Designing a minibinder against the helical face of BetI

The site on BetI, a transcriptional regulator from Gammaproteobacteria, poses a mixed chemical problem. Its helices display leucines, phenylalanines and a tryptophan, with arginines and polar amides nearby. A binder has to cover the greasy side chains without leaving the polar ones buried and unpartnered. Here the starting point is a helical minibinder of 84 residues.

The target sequence is: IALIARLAGVSNGIISHYFQDKNGLIAATMRHLMNALIQTVRDRRQALTDDSPRAHLQVIIEGNFDASQVNGPAMKAWLAFWATSMHHPSLHRLQRINDHRLYSNLCCQFRRALPLEQARNAARWLAALIDGLWLRGALSGDAFDTE

The starting binder is: MTDEEREFERYFSDALDELFAAVARNSPDVHEVLLAQFRRQAERLRGNPEALADLKLMGRLVAERLGDRPEAAEALLEAVRRVN

Modelled complex:
Amino acid sequence: IALIARLAGVSNGIISHYFQDKNGLIAATMRHLMNALIQTVRDRRQALTDDSPRAHLQVIIEGNFDASQVNGPAMKAWLAFWATSMHHPSLHRLQRINDHRLYSNLCCQFRRALPLEQARNAARWLAALIDGLWLRGALSGDAFDTE
Amino acid sequence: MTDEEREFERYFSDALDELFAAVARNSPDVHEVLLAQFRRQAERLRGNPEALADLKLMGRLVAERLGDRPEAAEALLEAVRRVN
């Protein structure tokens, strides 16, 4: 709980106040981590000099594996979120929003050169690969920086 | 191979190259994820032959990047061949 509060930017005293609203605290933490991911991708995109679809795809992918997302506390928070979201519609909705954001970013880049249905197919599987590879790394217990 | 297939292959291959660079490819756990996700997508696309054709092409492109894992590459290629 203290870890979740720190990642959400709230004090431990606020955790005691929200003790019965753990799902609200989890959601706030996940919005915080999602915003960090979004900002990482945005910053890297703004630094691009190469406008190619490959360069943009690189930025999107690297953002998901950035240190802000693959450190021990962040990985534990994401795992707690996913496990809890299976049982709570509000967290499930937030998870769907996060999944759609990744999918849409990828599809936008594939769409620059591919027909719509091919871009959708590529984006769907690439998003699934990103999530699966991230999850597998998190379950191994090591940060990706050491792998 | 059609021009459309060539473009799809090129753009998806670029994305795969970036993905494997980002996750320090050759991790022993990577091939299990790749195979599991392929099978999941094949099931989701049951009854959609055009999407399954795209998935099969993408599966072959992934298998090509498993050169250091020949048994994993073969397992994925076998899964690709079984998609109807």

All the structures and binding effects below come from computation, and none has been measured in a lab. Every mutation is in the binder, and each variant is compared with the parent sequence, meaning the best design up to that point.

Q37Y changes a glutamine in the binder's second helix that rests against target Ala128 and Leu129. Here's my read of the prediction: probably a loss in affinity. The variant cannot be placed reliably on the target, so there are no new contacts to inspect. A rigid aromatic ring may be too bulky this close to the target helix.

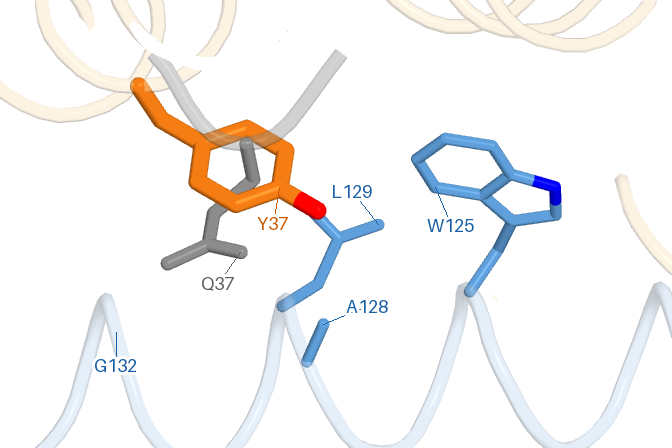
Q37Y near target Trp125, Ala128, Leu129 and Gly132, with the old side chain in gray, the new one in orange and target residues in blue. In every panel, a dashed line is a polar contact in that particular model; the description keeps to bonds found in a majority of the models.

F12L replaces a first-helix phenylalanine that lies against target Ala122 and Trp125. The predicted effect on binding is negative, and no dependable binding mode emerges. Leucine is still hydrophobic, but it is smaller and lacks the flat ring, so it may fill the space beside the tryptophan less well.

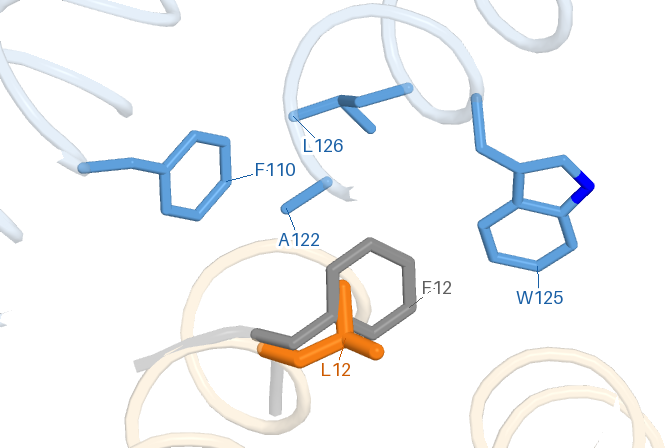
F12L with target Phe110, Ala122, Trp125 and Leu126.

F12M puts methionine at the same spot, again removing the ring that touches target Ala122 and Trp125. Modelled against the target, this variant shows a loss in affinity, and its placement is also uncertain. Since neither a branched nor a flexible hydrophobe substitutes, I infer that the aromatic shape matters.

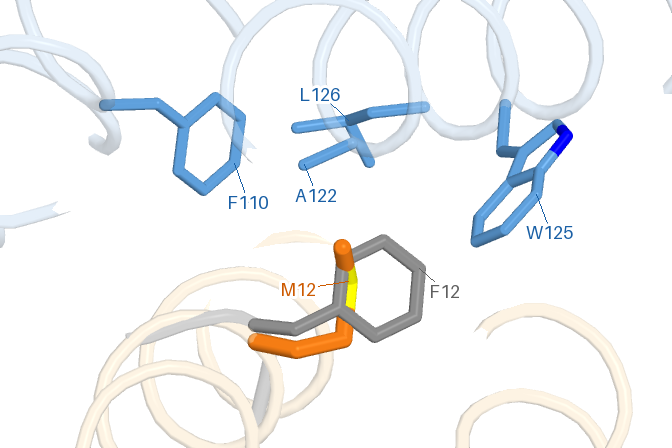
F12M with target Phe110, Ala122, Trp125 and Leu126.

F8H and Q37I come together. Binder Phe8 touches target Leu114, Gln118 and Ala122, while Gln37 touches Ala128 and Leu129. Predicted binding worsens, with no trustworthy geometry for the complex. Histidine brings polarity to a largely greasy contact, and isoleucine adds branching next to the backbone. Either could be responsible, and this pair cannot tell us which.

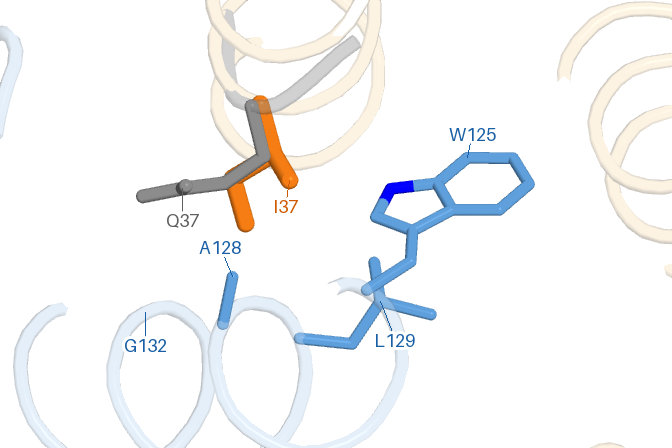
Q37I with target Trp125, Ala128, Leu129 and Gly132.

Q37N shortens the glutamine facing target Ala128 and Leu129 by one methylene. The substitution is predicted to enhance affinity. Asn37 touches the same target residues, so the contacts alone don't explain the gain. My inference is that a compact amide fits this close approach better than a longer or bulkier side chain. Q37N joins the parent sequence.

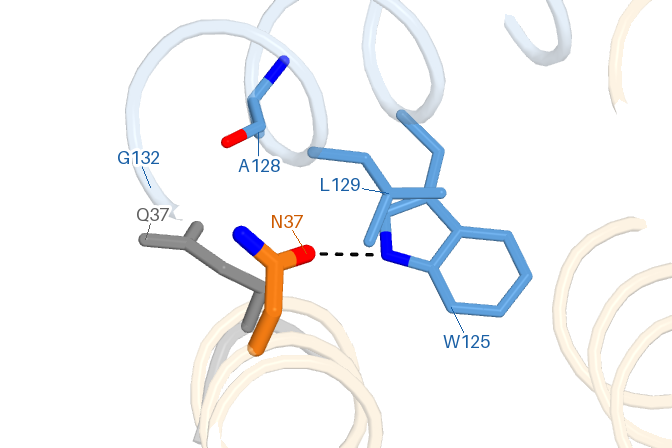
Q37N with target Trp125, Ala128, Leu129 and Gly132.

L34K changes a second-helix leucine that only grazes target Trp125 and Leu129 in the current parent. With it, the binder is expected to hold the target less firmly. Lys34 finds no lasting partner on the target, and the binder sits in a different orientation. A charge probably suits this hydrophobic neighborhood poorly, so the parent keeps leucine.

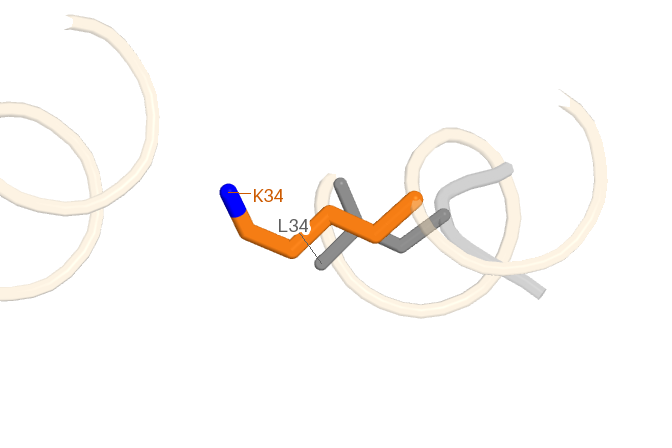
L34K, with the old binder superimposed on the new pose and no target residue near enough to draw.

L55I and M58F alter the third helix together. Binder Leu55 leans on target Trp125, and Met58 touches Asn121, Ala122 and Trp125. My read of the prediction is a large loss in affinity, with no credible docked arrangement. Both replacements are hydrophobic but less adaptable in shape, which may spoil the fit around the tryptophan. Neither can be blamed individually.

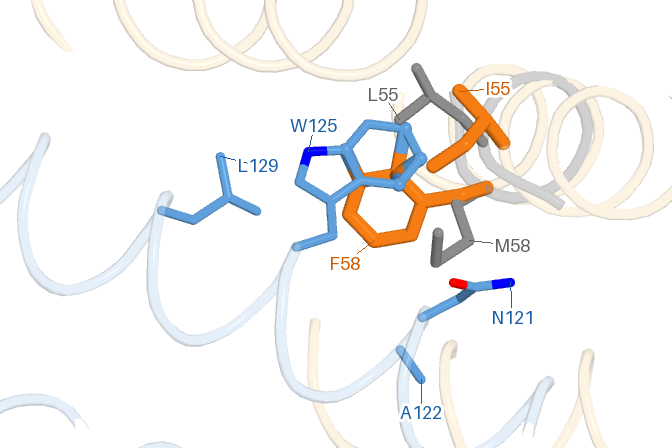
L55I and M58F with target Asn121, Ala122, Trp125 and Leu129.

E7R reverses the charge of a first-helix residue that just brushes target Ala113 and Leu114. The computed effect on binding is positive. Arg7 makes a hydrogen bond to the backbone of Ala113. Arginine has the reach and the donor groups to engage a backbone carbonyl, which glutamate cannot do, and that plausibly explains the gain. E7R is carried forward.

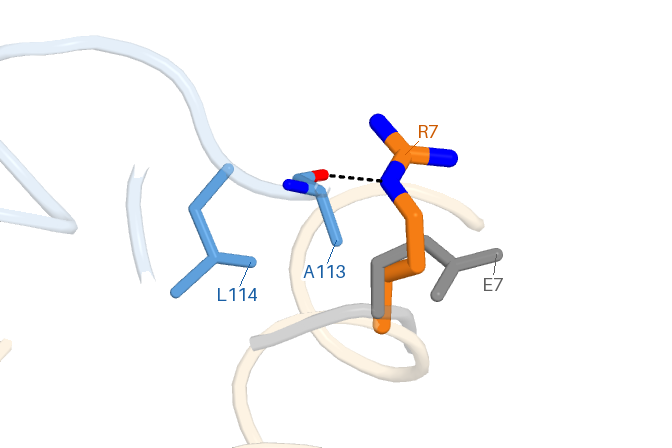
E7R with target Ala113 and Leu114.

S27I and L76F change a binder loop residue and a fourth-helix residue, neither of which has a persistent target contact. Modelled against the target, the pair gives a gain in affinity. Ile27 now lies against target Leu133, Arg136 and Phe144, while Phe76 reaches Trp125. Binder Arg44 also no longer sits close to target Arg124, a like charge. Added hydrophobic coverage and reduced repulsion could both help, though the credit cannot be divided between the mutations. Both enter the parent sequence.

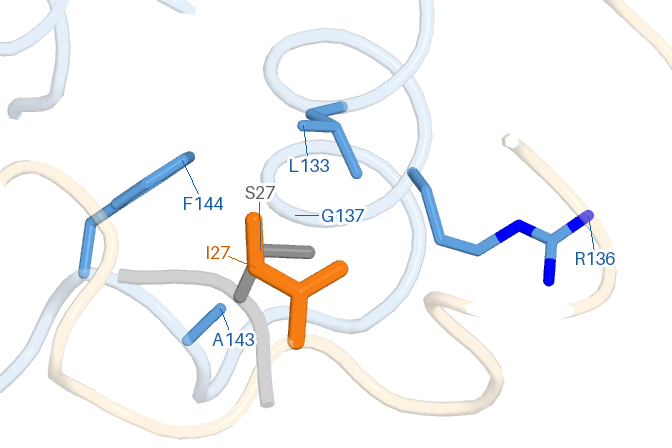
S27I with target Leu133, Arg136, Gly137, Ala143 and Phe144.

E5D shortens an acidic residue near the binder's N-terminus that has no regular partner on the target. Predicted binding holds about level. Asp5 forms a hydrogen bond to target Gln118, but neighboring binder Glu4 loses its contact with that residue. This looks like one peripheral interaction traded for another, and the parent keeps Glu5.

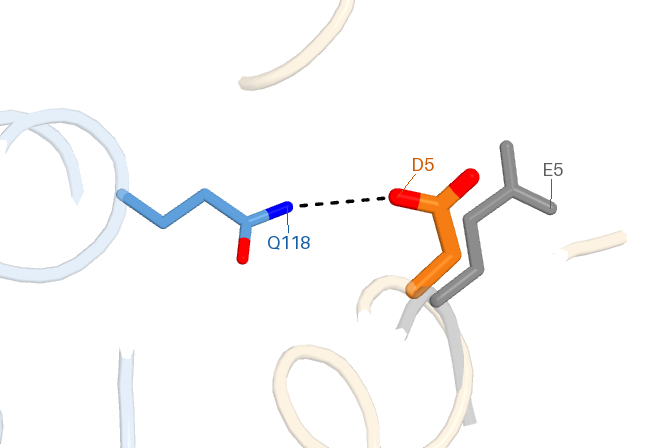
E5D with target Gln118.

E71D makes the same swap in the fourth helix, where binder Glu71 has no sustained contact with the target. The substitution is predicted to be roughly neutral for affinity. Asp71 stays out of the interface too, and although binder Leu34 loses its contact with target Leu129, that has no evident cost. The mutation is not kept.

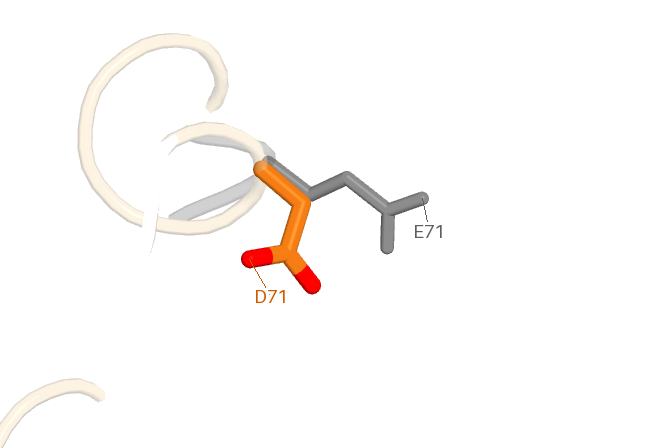
E71D, with no target residue near enough to draw.

M58R replaces the methionine lying across target Asn121, Ala122 and Trp125. With it, the binder is expected to hold the target far less firmly, and no reliable complex is found. Arginine is long and flexible like methionine, but its charged tip is costly to bury. Taken with the earlier variant containing Phe58, this suggests a need for a side chain that is both pliable and nonpolar.

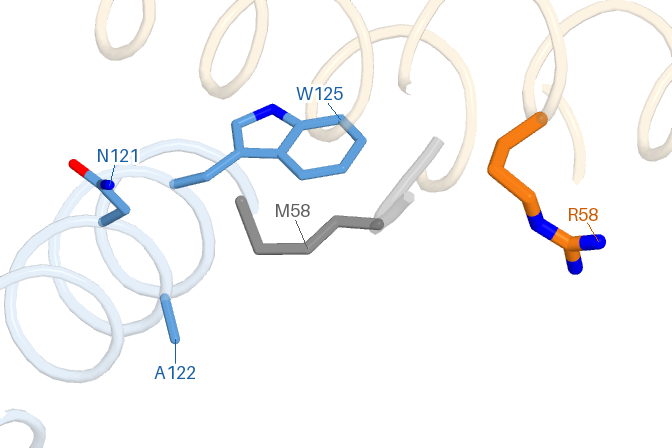
M58R, superimposed on the earlier design's pose, with target Asn121, Ala122 and Trp125.

V62I adds one methylene to a third-helix valine that touches target Trp125. My read of this prediction: probably a large loss in affinity. Ile62 does not keep that contact, binder Phe38 also loses Trp125, and binder Asp54 and Met58 both lose Asn121. Binder Phe12 gains target Phe110 and binder Leu45 gains Trp125, but Arg44 is back near target Arg124. The extra bulk seems to rearrange a tightly fitted cluster, so valine stays.

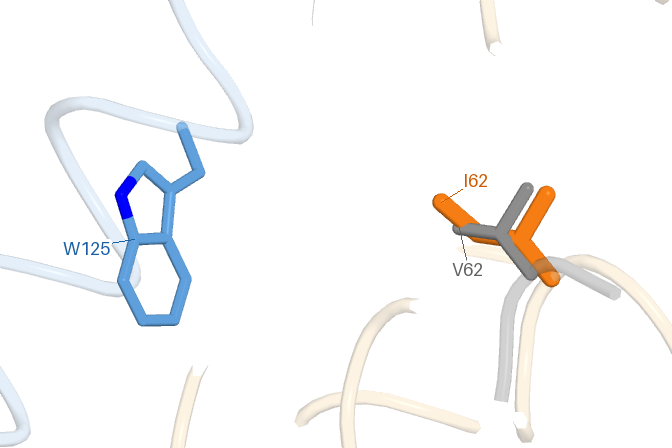
V62I with target Trp125.

D3E and Q41Y come as a pair. Binder Asp3 makes no consistent target contact, while Gln41 in the second helix touches target Trp125. The predicted effect on binding is about neutral. Glu3 remains unengaged, and Tyr41 touches Arg124 as well as Trp125. There appears to be room for a ring here, but the pair offers no clear advantage and is not adopted.

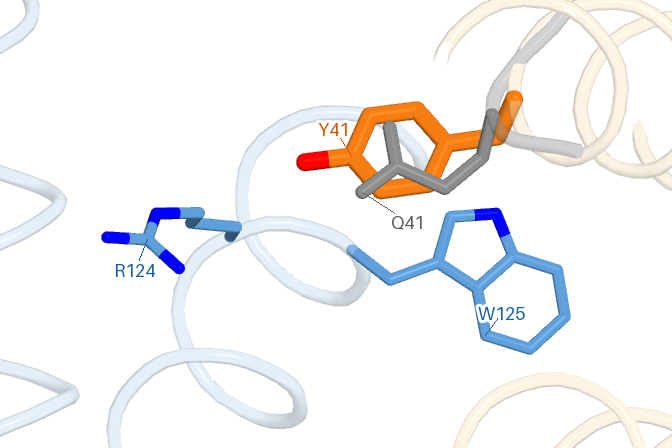
Q41Y with target Arg124 and Trp125.

Q41W places a larger ring at that position, where the parent's glutamine meets target Trp125. Modelled against the target, it gives essentially no change in affinity. Trp41 spreads over target Arg124, Trp125 and Ala128, and binder Phe12 picks up Phe110. The contacts don't explain why this brings no benefit, though the position may simply be a tolerant one. The parent keeps Gln41.

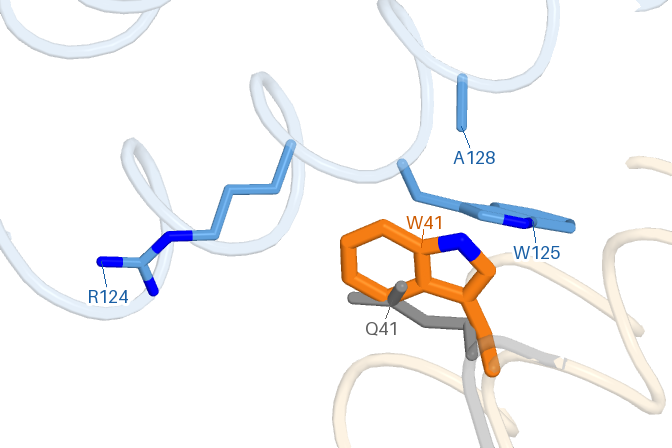
Q41W with target Arg124, Trp125 and Ala128.

D54L replaces a third-helix aspartate that rests against target Asn121 and hydrogen bonds to it. Predicted binding worsens sharply. Leu54 touches target Leu114 and Gln118 instead, binder Glu4 and Phe8 lose Gln118, and Met58 loses Asn121. Binder Phe8 and Phe12 gain target Ala122 and Phe110 respectively, while Arg44 approaches target Arg124. Leucine cannot accept a hydrogen bond, so the likely problem is the loss of a polar anchor that positions this helix. Asp54 stays.

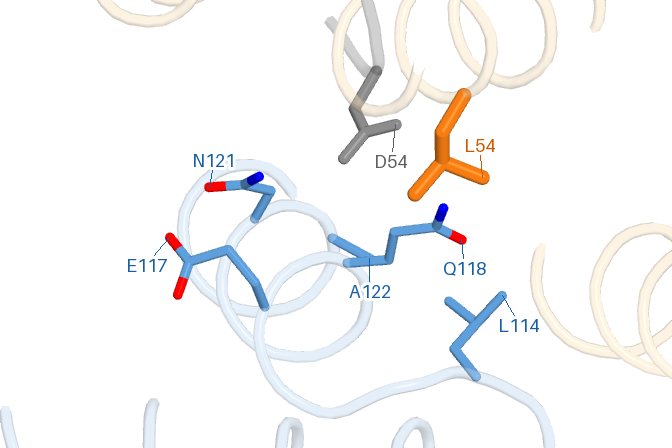
D54L with target Leu114, Glu117, Gln118, Asn121 and Ala122.

A15Q enlarges a first-helix alanine that faces target Phe110. The substitution is predicted to reduce affinity greatly. Gln15 pushes in among target Leu57, Phe110 and Leu126. Binder Leu19 loses target Ile61 and Glu4 loses Gln118, while Phe8 gains Ala122 and Arg44 again nears target Arg124. A polar amide wedged between hydrophobic side chains probably pays a desolvation cost and displaces its neighbors. The mutation is dropped.

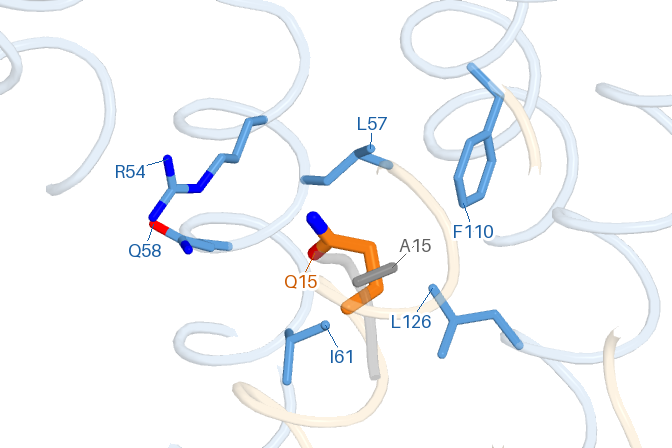
A15Q with target Arg54, Leu57, Gln58, Ile61, Phe110 and Leu126.

The best design overall carries E7R, S27I, Q37N and L76F. It is predicted to bind far better than the starting sequence, and its interface is modelled with confidence.

Its sequence is: MTDEERRFERYFSDALDELFAAVARNIPDVHEVLLANFRRQAERLRGNPEALADLKLMGRLVAERLGDRPEAAEAFLEAVRRVN

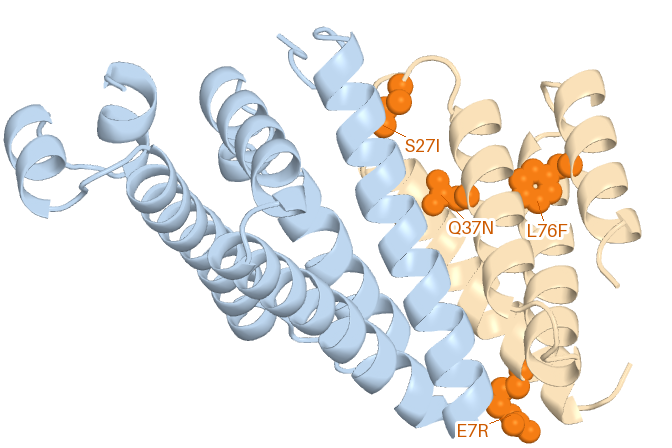
The whole final complex, with the target in pale blue, the binder in pale orange and side chains that differ from the start as orange spheres.

So what does this target want? The predictions favor a closely fitted shell around target Trp125, formed by binder Phe12, Phe38, Leu55, Met58, Val62 and Phe76. Keep the aromatic ring at 12, the flexible nonpolar chain at 58 and the small valine at 62. Elsewhere they favor alanine at 15 against target Phe110, leucine at 34 and a short amide at 37 beside Leu129. Hydrophobes at 27 and 76 are favored as a pair, with Ile27 extending coverage toward target Phe144.

Among polar residues, the predictions favor a hydrogen bond acceptor at 54 for target Asn121 and arginine at 7, although in the final model that arginine's contact is with the neighboring Leu114. Binder Asp14 and Glu18 form salt bridges with target Arg54, Asp29 and Glu32 do so with Arg136, and Leu19 covers the patch around Ile61 and Phe65. These positions are never varied, so their importance is inferred from structure alone.

The predictions argue against extra bulk at 15, 37 or 62, a positive charge at 34 or 58, and giving up the hydrogen bond at 54. Binder Arg44 approaching target Arg124 accompanies several large predicted losses, though it may be a symptom of a shifted fit. Positions 3, 5, 41 and 71 tolerate the changes tried, and extra contacts at 41 bring no predicted gain.